# Minibinder swaps against limonene-1,2-epoxide hydrolase

The target was limonene-1,2-epoxide hydrolase from Acidimicrobiia.

Target sequence: MVRPMGSDQDSERLVRDFCDAFVAHDAEALRPFLADDVVYHNIPMDAVEGVDATIAFLAGFLAMCDKLEFDIRHLVARGDVVLTERVDTFTIGQVVAPLPVMGAFEITGGKISAWRDYFDMAQVTKLFASEGAG

Starting binder: SLYEEMKRRGPKSREEVREFAKEQMEKYKEEVEKYVGSEDVDEIAEKGLFFLLAFILFIYEELKRQQ

Predicted structure:
Amino acid sequence: MVRPMGSDQDSERLVRDFCDAFVAHDAEALRPFLADDVVYHNIPMDAVEGVDATIAFLAGFLAMCDKLEFDIRHLVARGDVVLTERVDTFTIGQVVAPLPVMGAFEITGGKISAWRDYFDMAQVTKLFASEGAG
Amino acid sequence: SLYEEMKRRGPKSREEVREFAKEQMEKYKEEVEKYVGSEDVDEIAEKGLFFLLAFILFIYEELKRQQ
């Protein structure tokens, strides 16, 4: 039965199209994919709540890099949940910075209503931790 | 760009990287402010801080490697 937006194929297409939309390098191009009350959560940090705040965050983020590409290695969609294994590659001048990410997406009413990215921030944590002998 | 600014500044220590990062956070807040009101900028920008610092660290390590 393929009538609800939570079908596996519909959910997979939505998330793939969302990830591909980052190529436009324009945060407003992402807005149609997001529920008004979306919760965007980079797990090492506090969640961002609401579509306006999420777009603002992403706009600032996109302004910092020349290119951002989401390379989906694996995707599993079941109903209204999509899980992705990705490498998100940030290009900033001569620096090409790949970041392995596990993402979870929840879909409500044909739009992403939750987006959680899991990744390792250990290098950044060391920079802030000025404990120890230096 | 972030890369060109950091290359120009040439930070050589963790403290210099932190100083550069503080300046870049202010620039990040300016970009966020284009999309939300000033009263929301600090809350939203704080949540992006670790990505900004991660980018700065990646650039710092690359510039060190080139020496």
């Amino acid at each position: 039965m393929v009538r609800p937006m939570g079908s596996d194929q519909d959910s997979e297409r939505l998330v793939r199209d969302f990830c591909d939309a980052f190529v436009a390098h324009d945060a407003e191009a992402l807005r149609p994919f997001l529920a008004d009350d979306v919760v965007y959560h980079n797990i090492p940090m506090d969640a961002v709540e609401g579509v306006d705040a999420t777009i603002a965050f992403l706009a600032g983020f996109l302004a910092m890099c020349d290119k951002l590409e989401f390379d989906i290695r694996h995707l599993v969609a079941r109903g209204d949940v999509v899980l992705t294994e990705r490498v998100d590659t940030f290009t900033i001048g001569q620096v090409v910075a790949p970041l392995p990410v596990m993402g979870a997406f929840e879909i409500t009413g044909g739009k992403i209503s939750a987006w959680r990215d899991y990744f390792d921030m250990a290098q950044v944590t060391k920079l802030f931790a000025s404990e120890g002998a230096g | 760009s972030l890369y060109e600014e950091m290359k120009r500044r040439g930070p050589k220590s963790r403290e210099e990287v932190r100083e550069f990062a503080k300046e870049q956070m202010e620039k990040y807040k300016e970009e966020v402010e284009k999309y939300v009101g000033s009263e929301d900028v600090d809350e939203i920008a704080e949540k992006g801080l670790f990505f900004l610092l991660a980018f700065i660290l990646f650039i710092y390590e690359e510039l060190k490697r080139q020496q």

Every structure and binding outcome here was predicted by computer, and none was measured.

## Arg14Met

Relative to the starting binder, Arg14Met was predicted to bind about the same. Arg14, in the binder's second helix, had rested against target Leu127. Methionine lay against target Glu131 instead, while binder Leu57 picked up target Phe128. The positive charge seemed dispensable, and the parent sequence stayed unchanged.

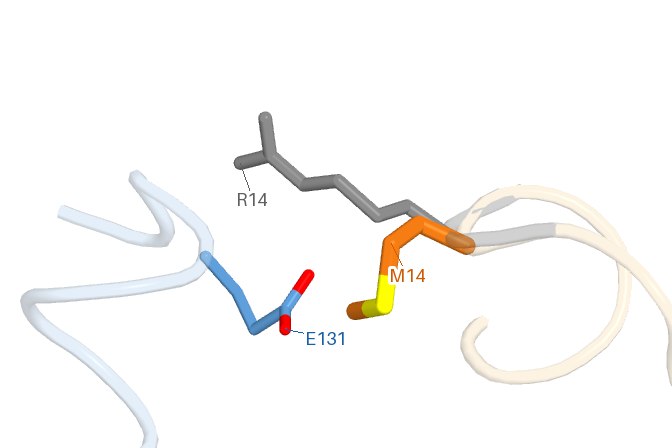
Arg14Met near target Glu131, with the old binder overlaid on the new pose, the old side chain gray, the new one orange and target residues blue. Here and below, any dashes link polar atoms that lie close in one sampled model; some don't hold up in repeat predictions, and the text doesn't count them.

## Tyr28Leu

The predicted affinity of the Tyr28Leu mutant came out far ahead of the parent sequence. Tyr28, in the binder's second helix, had hydrogen-bonded to the backbone of target Phe57 and leaned on target Gly60 and Met64. Leucine kept only Gly60, and binder Arg14 lost target Leu127.

Those losses did not explain the gain. Glycine leaves a helix surface shallow, so perhaps a compact aliphatic group sat there more comfortably than a long aromatic one. This mutant became the parent sequence.

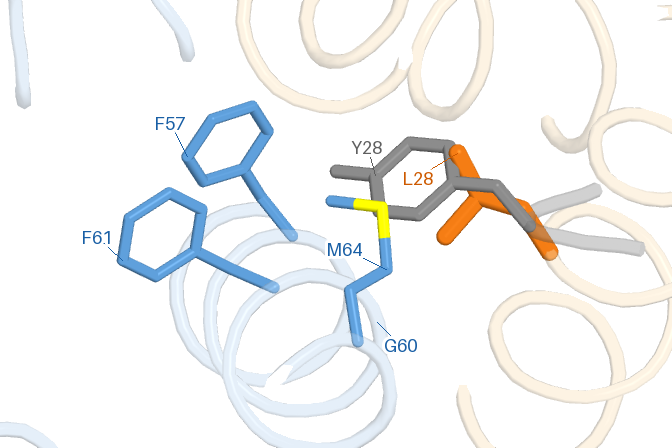
Tyr28Leu beside target Phe57, Gly60, Phe61 and Met64.

## Tyr3His + Ala54Arg + Phe55Tyr + Ile59Trp

The Tyr3His + Ala54Arg + Phe55Tyr + Ile59Trp mutant was predicted to engage the target far less strongly than the parent sequence did. No reliable binding mode emerged, and it was dropped.

Binder Tyr3, in the first helix, had covered target Ile92 through Val95. In the binder's third helix, Ala54 had grazed target Val124, Phe55 had nestled among target Phe61, Met64, Phe90 and Ile92, and Ile59 had met target Ile92 and Val95. Adding charge, a hydroxyl and bulk to this greasy surface may have been too much, though no swap could be singled out.

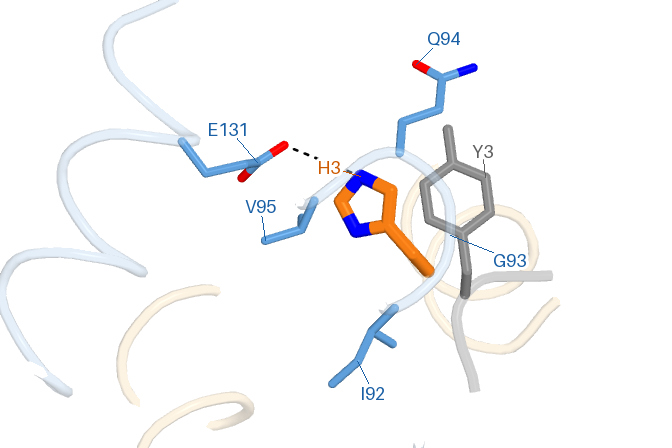
Tyr3His with target Ile92, Gly93, Gln94, Val95 and Glu131.

## Glu31Val + Tyr35Met + Ile44Tyr + Gly48Ile

Glu31Val + Tyr35Met + Ile44Tyr + Gly48Ile was likely a major setback and was discarded. In the binder's second helix, Glu31 had touched target Ala63, and Tyr35 had spanned target Glu28, Ile55, Ala56 and Ala59. In its third, Ile44 had sat on target Ala53, Ala56 and Phe57, with Gly48 just reaching target Phe57 and Met64.

The mutant could not be placed with confidence. Reshaping so much of the face lying along one target helix plausibly spoiled the fit.

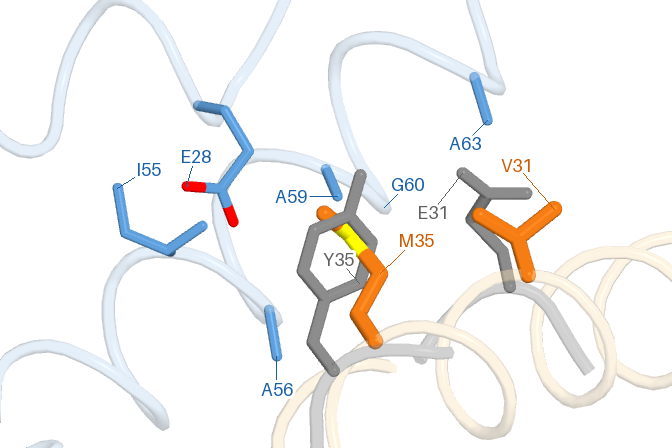
Tyr35Met and Glu31Val near target Glu28, Ile55, Ala56, Ala59, Gly60 and Ala63.

## Leu2Phe

In silico, Leu2Phe lowered affinity sharply, so the parent sequence stood. Both side chains, at the start of the binder's first helix, touched target Ile92. Binder Val36 even gained target Asp52, and binder Phe50 gained target Phe128. The contacts offered no explanation for the drop.

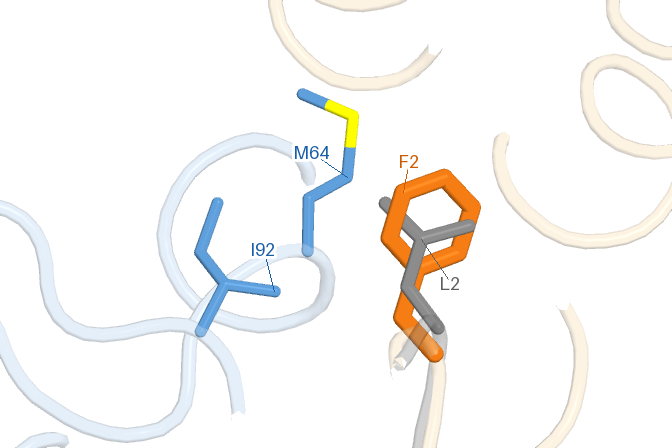
Leu2Phe next to target Met64 and Ile92.

## Val32Ala

Relative to the parent sequence, Val32Ala was expected to bind much worse, and it was not kept. Either side chain, in the binder's second helix, only brushed target Ala56, while binder Glu31 and Val36 gained target Ala59 and Asp52, respectively. With no interface contact lost, my guess was that valine helped support the binder's own fold.

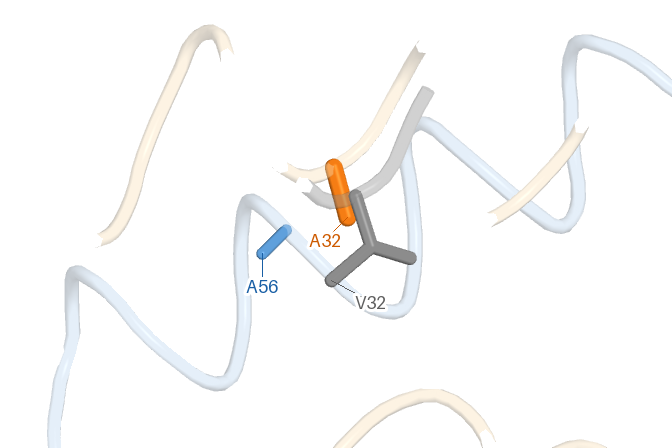
Val32Ala opposite target Ala56.

## Tyr35Met + Phe51Met + Phe55Trp

The computed affinity of Tyr35Met + Phe51Met + Phe55Trp came out far behind the parent sequence. It had no dependable pose and was set aside.

Binder Phe51, in the third helix, had reached in among target Asn42, Met45, Phe57, Phe61 and Phe119. This mutant replaced that ring and binder Tyr35 with flexible methionines, and enlarged binder Phe55 in its hydrophobic niche by target Phe90. Everything stayed hydrophobic, which suggested that shape mattered at one or more of these sites.

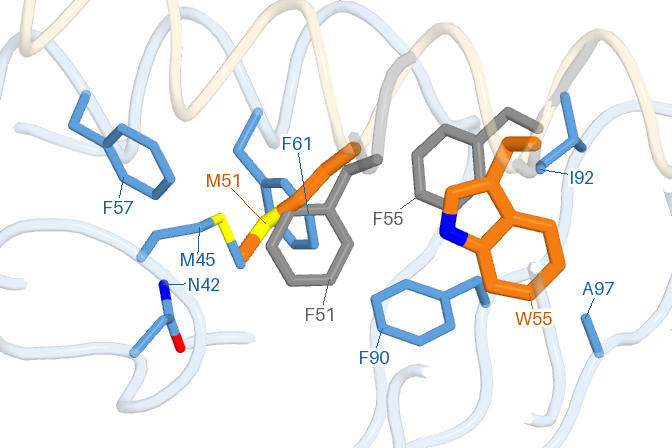
Phe55Trp and Phe51Met, overlaid on the earlier design's pose, among target Asn42, Met45, Phe57, Phe61, Phe90 and Ile92.

## Arg14Glu

The Arg14Glu mutant was modelled as engaging the target less strongly than the parent sequence did, and it was rejected. Binder Arg14 had skimmed target Glu131, whereas glutamate found no lasting partner. Binder Phe50 lost target Met45 and binder Phe51 lost target Asn42 and Phe57, though contacts formed elsewhere, including binder Phe50 with target Phe128. Repulsion from Glu131 was conceivable, but so was a subtle reseating of the hydrophobic core.

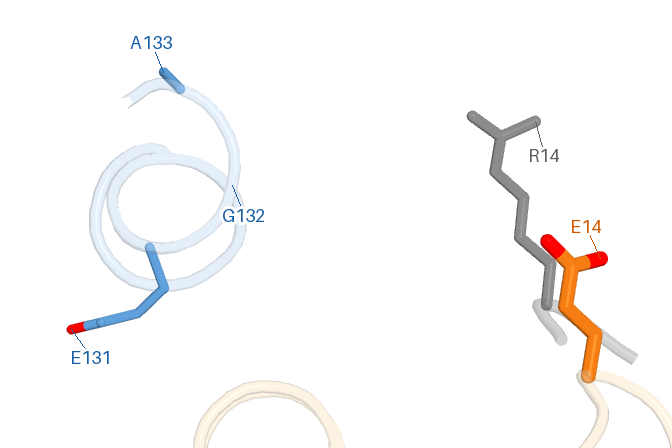
Arg14Glu near target Glu131, Gly132 and Ala133.

## Asp40Glu + Ile56Ala + Glu62Tyr

Asp40Glu + Ile56Ala + Glu62Tyr was likely a big step backward, and the parent sequence remained. The prediction gave no trustworthy complex. Of these third-helix binder residues, only Glu62 had held a steady target contact, with Val95. Trimming Ile56 might have hollowed out the binder's interior, but that swap was not tested alone.

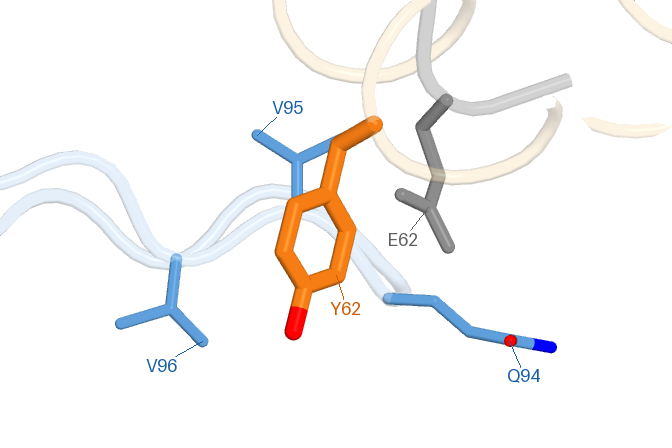
Glu62Tyr, overlaid on the earlier design's pose, beside target Gln94, Val95 and Val96.

## Lys47Leu + Gly48Leu + Leu57Phe

In silico, Lys47Leu + Gly48Leu + Leu57Phe raised affinity, and this mutant became the parent sequence. All three swaps lay in the binder's third helix. Leu47 gave up lysine's contact and backbone hydrogen bond with target Ala47 but kept target Asp46 and Phe57. Where Gly48 had hardly reached target Phe57 and Met64, Leu48 settled against target Phe57, Gly60 and Phe61. Binder Phe57 met target Leu127, whereas leucine had only grazed target Phe128.

Filling the gap beside the target's aromatic rings was an appealing explanation, and leucine also favors a helix more than glycine does. Still, the credit belonged to the set.

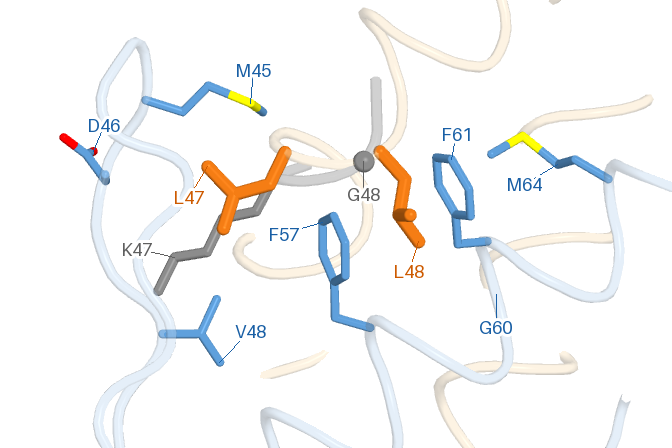
Lys47Leu and Gly48Leu with target Met45, Asp46, Val48, Phe57, Gly60, Phe61 and Met64.

## Arg14Glu + Asp40Glu + Phe58Ala + Ile59Ala

Relative to the parent sequence, Arg14Glu + Asp40Glu + Phe58Ala + Ile59Ala was predicted to bind better, and it took over as parent. Binder position 14 lost a salt bridge to target Glu131, and binder Glu40 newly brushed target Ala53. Binder Phe58 had touched target Val95, Ala97 and Leu127, but alanine kept only Val95. Binder Ala59 lost isoleucine's contact with target Ile92 and just reached Val95.

Contacts were mostly lost, so they did not account for the gain. The alanines may have relieved crowding along the third helix. Arg14Glu, unfavorable alone earlier, was at least tolerated in this company.

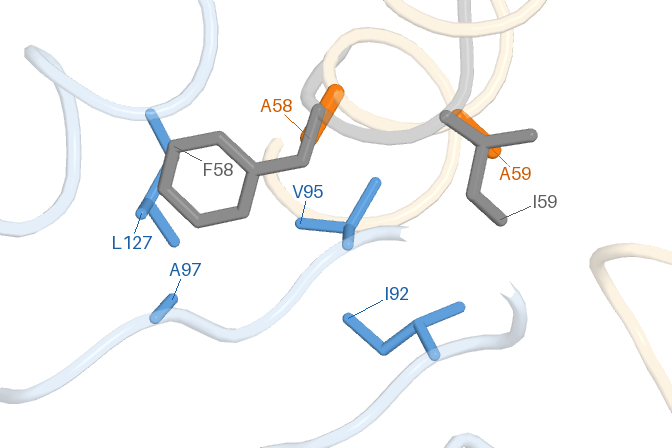
Phe58Ala and Ile59Ala facing target Ile92, Val95, Ala97 and Leu127.

## Tyr3His + Glu31Leu + Phe51Arg

The predicted affinity of Tyr3His + Glu31Leu + Phe51Arg fell far behind the parent sequence, with no convincing pose, and the mutant was abandoned. Binder Tyr3 had covered target Ile92, Gly93 and Gln94, and binder Glu31 had touched target Ala59. Binder Phe51 had been surrounded by target Met45, Phe61, Phe119 and Val124. Burying arginine without a countercharge is costly, making Phe51Arg the natural suspect, although Tyr3His had also appeared in an earlier unfavorable mutant.

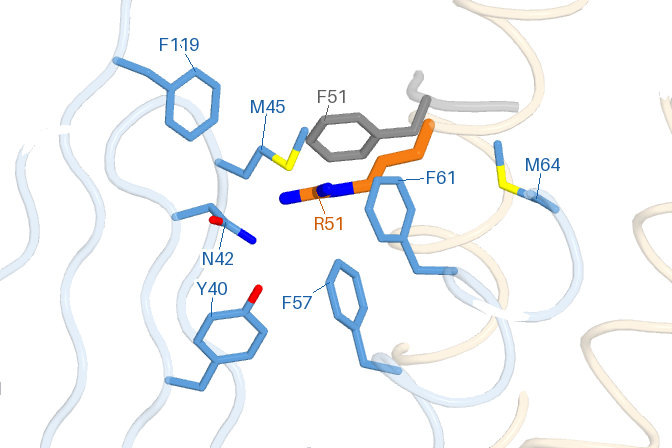
Phe51Arg among target Tyr40, Asn42, Met45, Phe57, Phe61, Met64 and Phe119.

## Glu31Ile + Tyr35Lys + Leu52Phe

The Glu31Ile + Tyr35Lys + Leu52Phe mutant was predicted to engage the target much less strongly than the parent sequence did, and it was not adopted. Binder Ile31 kept target Ala59. Binder Lys35 formed a salt bridge with target Glu28 and kept Ala56, but lost tyrosine's hold on Ile55 and Ala59. Binder Phe52, in the third helix, extended from target Met64 to Phe61, Cys65 and Ile92.

The pose shifted, and binder Tyr3, Phe50 and Phe55 lost target Gln94, Val124 and Phe61, respectively. The new interactions apparently did not repay the disturbed fit.

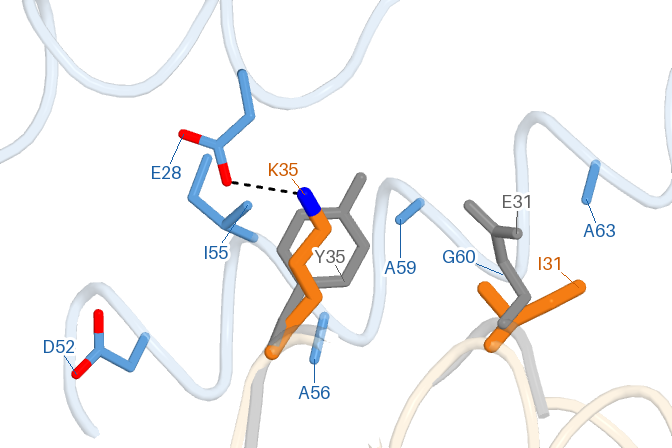
Tyr35Lys and Glu31Ile along target Glu28, Asp52, Ile55, Ala56, Ala59, Gly60 and Ala63.

## Glu62Tyr

Glu62Tyr was likely a wash, so the parent sequence kept its glutamate. Both side chains, late in the binder's third helix, lay against target Gln94 and Val95. This edge site seemed permissive, hinting that the other swaps had caused the trouble when Glu62Tyr first appeared, albeit in a different parent.

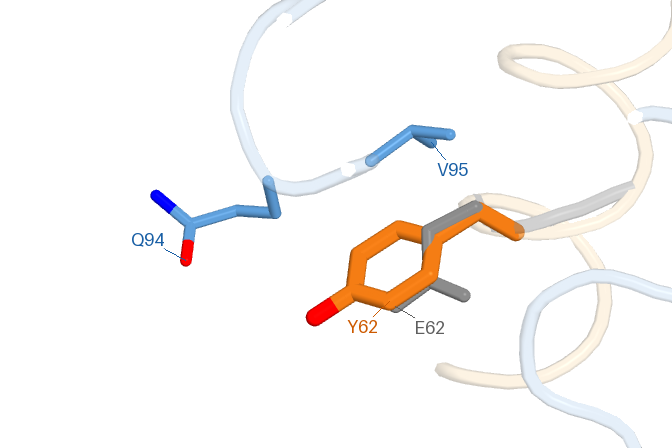
Glu62Tyr against target Gln94 and Val95.

## Leu2Phe + Arg9Lys + Glu61Arg

In silico, Leu2Phe + Arg9Lys + Glu61Arg left affinity about level and was not retained. Binder Phe2 rested on target Ile92, which leucine had only skimmed, and binder position 9 stayed off the target. Binder Arg61 reached target Ala129, whereas glutamate had grazed Phe128. Binder Ser1 gained contact with target Cys65 and hydrogen bonds to Asp66.

These peripheral additions brought no net benefit. The earlier penalty for Leu2Phe evidently depended on context or was offset here.

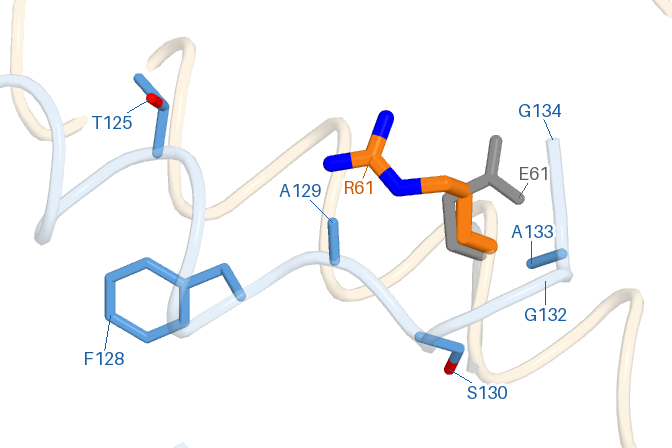
Glu61Arg near target Thr125, Phe128, Ala129 and Ser130.

## Asp42Gln

Relative to the parent sequence, Asp42Gln was expected to bind about the same, and the aspartate stayed. Neither side chain, early in the binder's third helix, held a target contact, although binder Ile44 gained target Val48. Removing a charge away from the interface appeared to matter little.

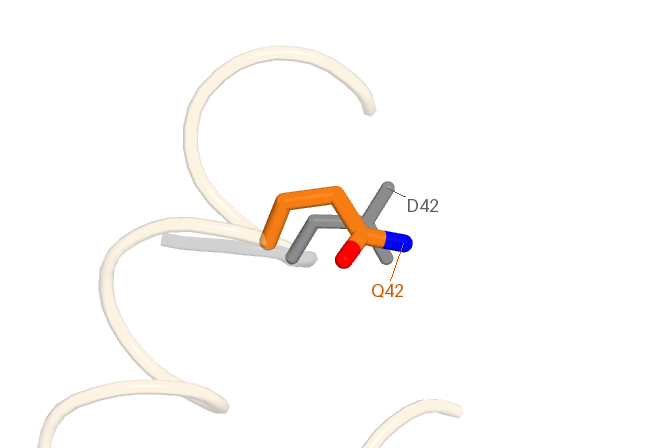
Asp42Gln, with no target residue near enough to be drawn.

## What the predictions favored

The best design combined Tyr28Leu with Lys47Leu + Gly48Leu + Leu57Phe and Arg14Glu + Asp40Glu + Phe58Ala + Ile59Ala. It was predicted to bind far better than the starting binder, with a confidently modelled interface.

Final binder: SLYEEMKRRGPKSEEEVREFAKEQMEKLKEEVEKYVGSEEVDEIAELLLFFLLAFIFAAYEELKRQQ

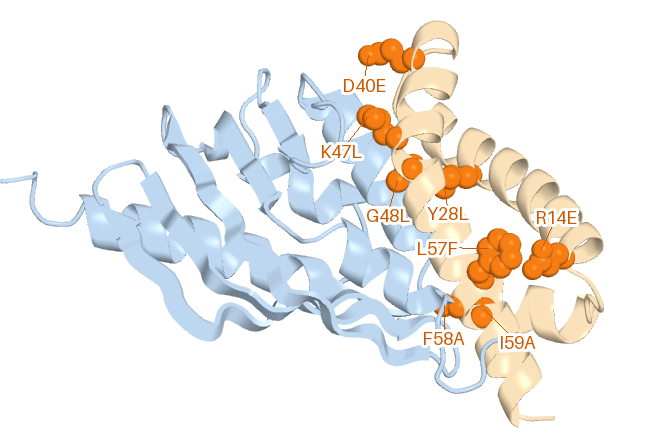
The final complex, with the target pale blue, the binder pale orange and side chains that differ from the start as orange spheres.

The predictions favored a well-fitted hydrophobic third helix. Binder Phe51 and Phe55 carried its center, between them meeting target Met45, Phe61, Met64, Phe90, Ile92, Phe119 and Val124. Binder Ile44, Leu47 and Leu48 gathered around target Phe57, and binder Leu52 met target Met64. On the other flank, binder Phe50 touched target Met121 and Val124, while binder Ala54 and Phe57 met target Phe128. Alanines at binder positions 58 and 59 sufficed near target Val95.

Along the target helix containing Ala56 and Gly60, the models preferred leucine to tyrosine at binder position 28, the only gain traced to a single swap, and valine to alanine at 32. Binder Tyr35 on that helix and Tyr3 by target Ile92 looked worth keeping, although they were only changed in combinations.

The predictions argued against sets of swaps that put charge or larger rings into the core at binder positions 51, 52, 54 and 55, and against trimming a residue just because it hardly touched the target. Binder positions 42 and 62 tolerated change, and added salt bridges or hydrogen bonds at the rim were no guarantee of better predicted binding.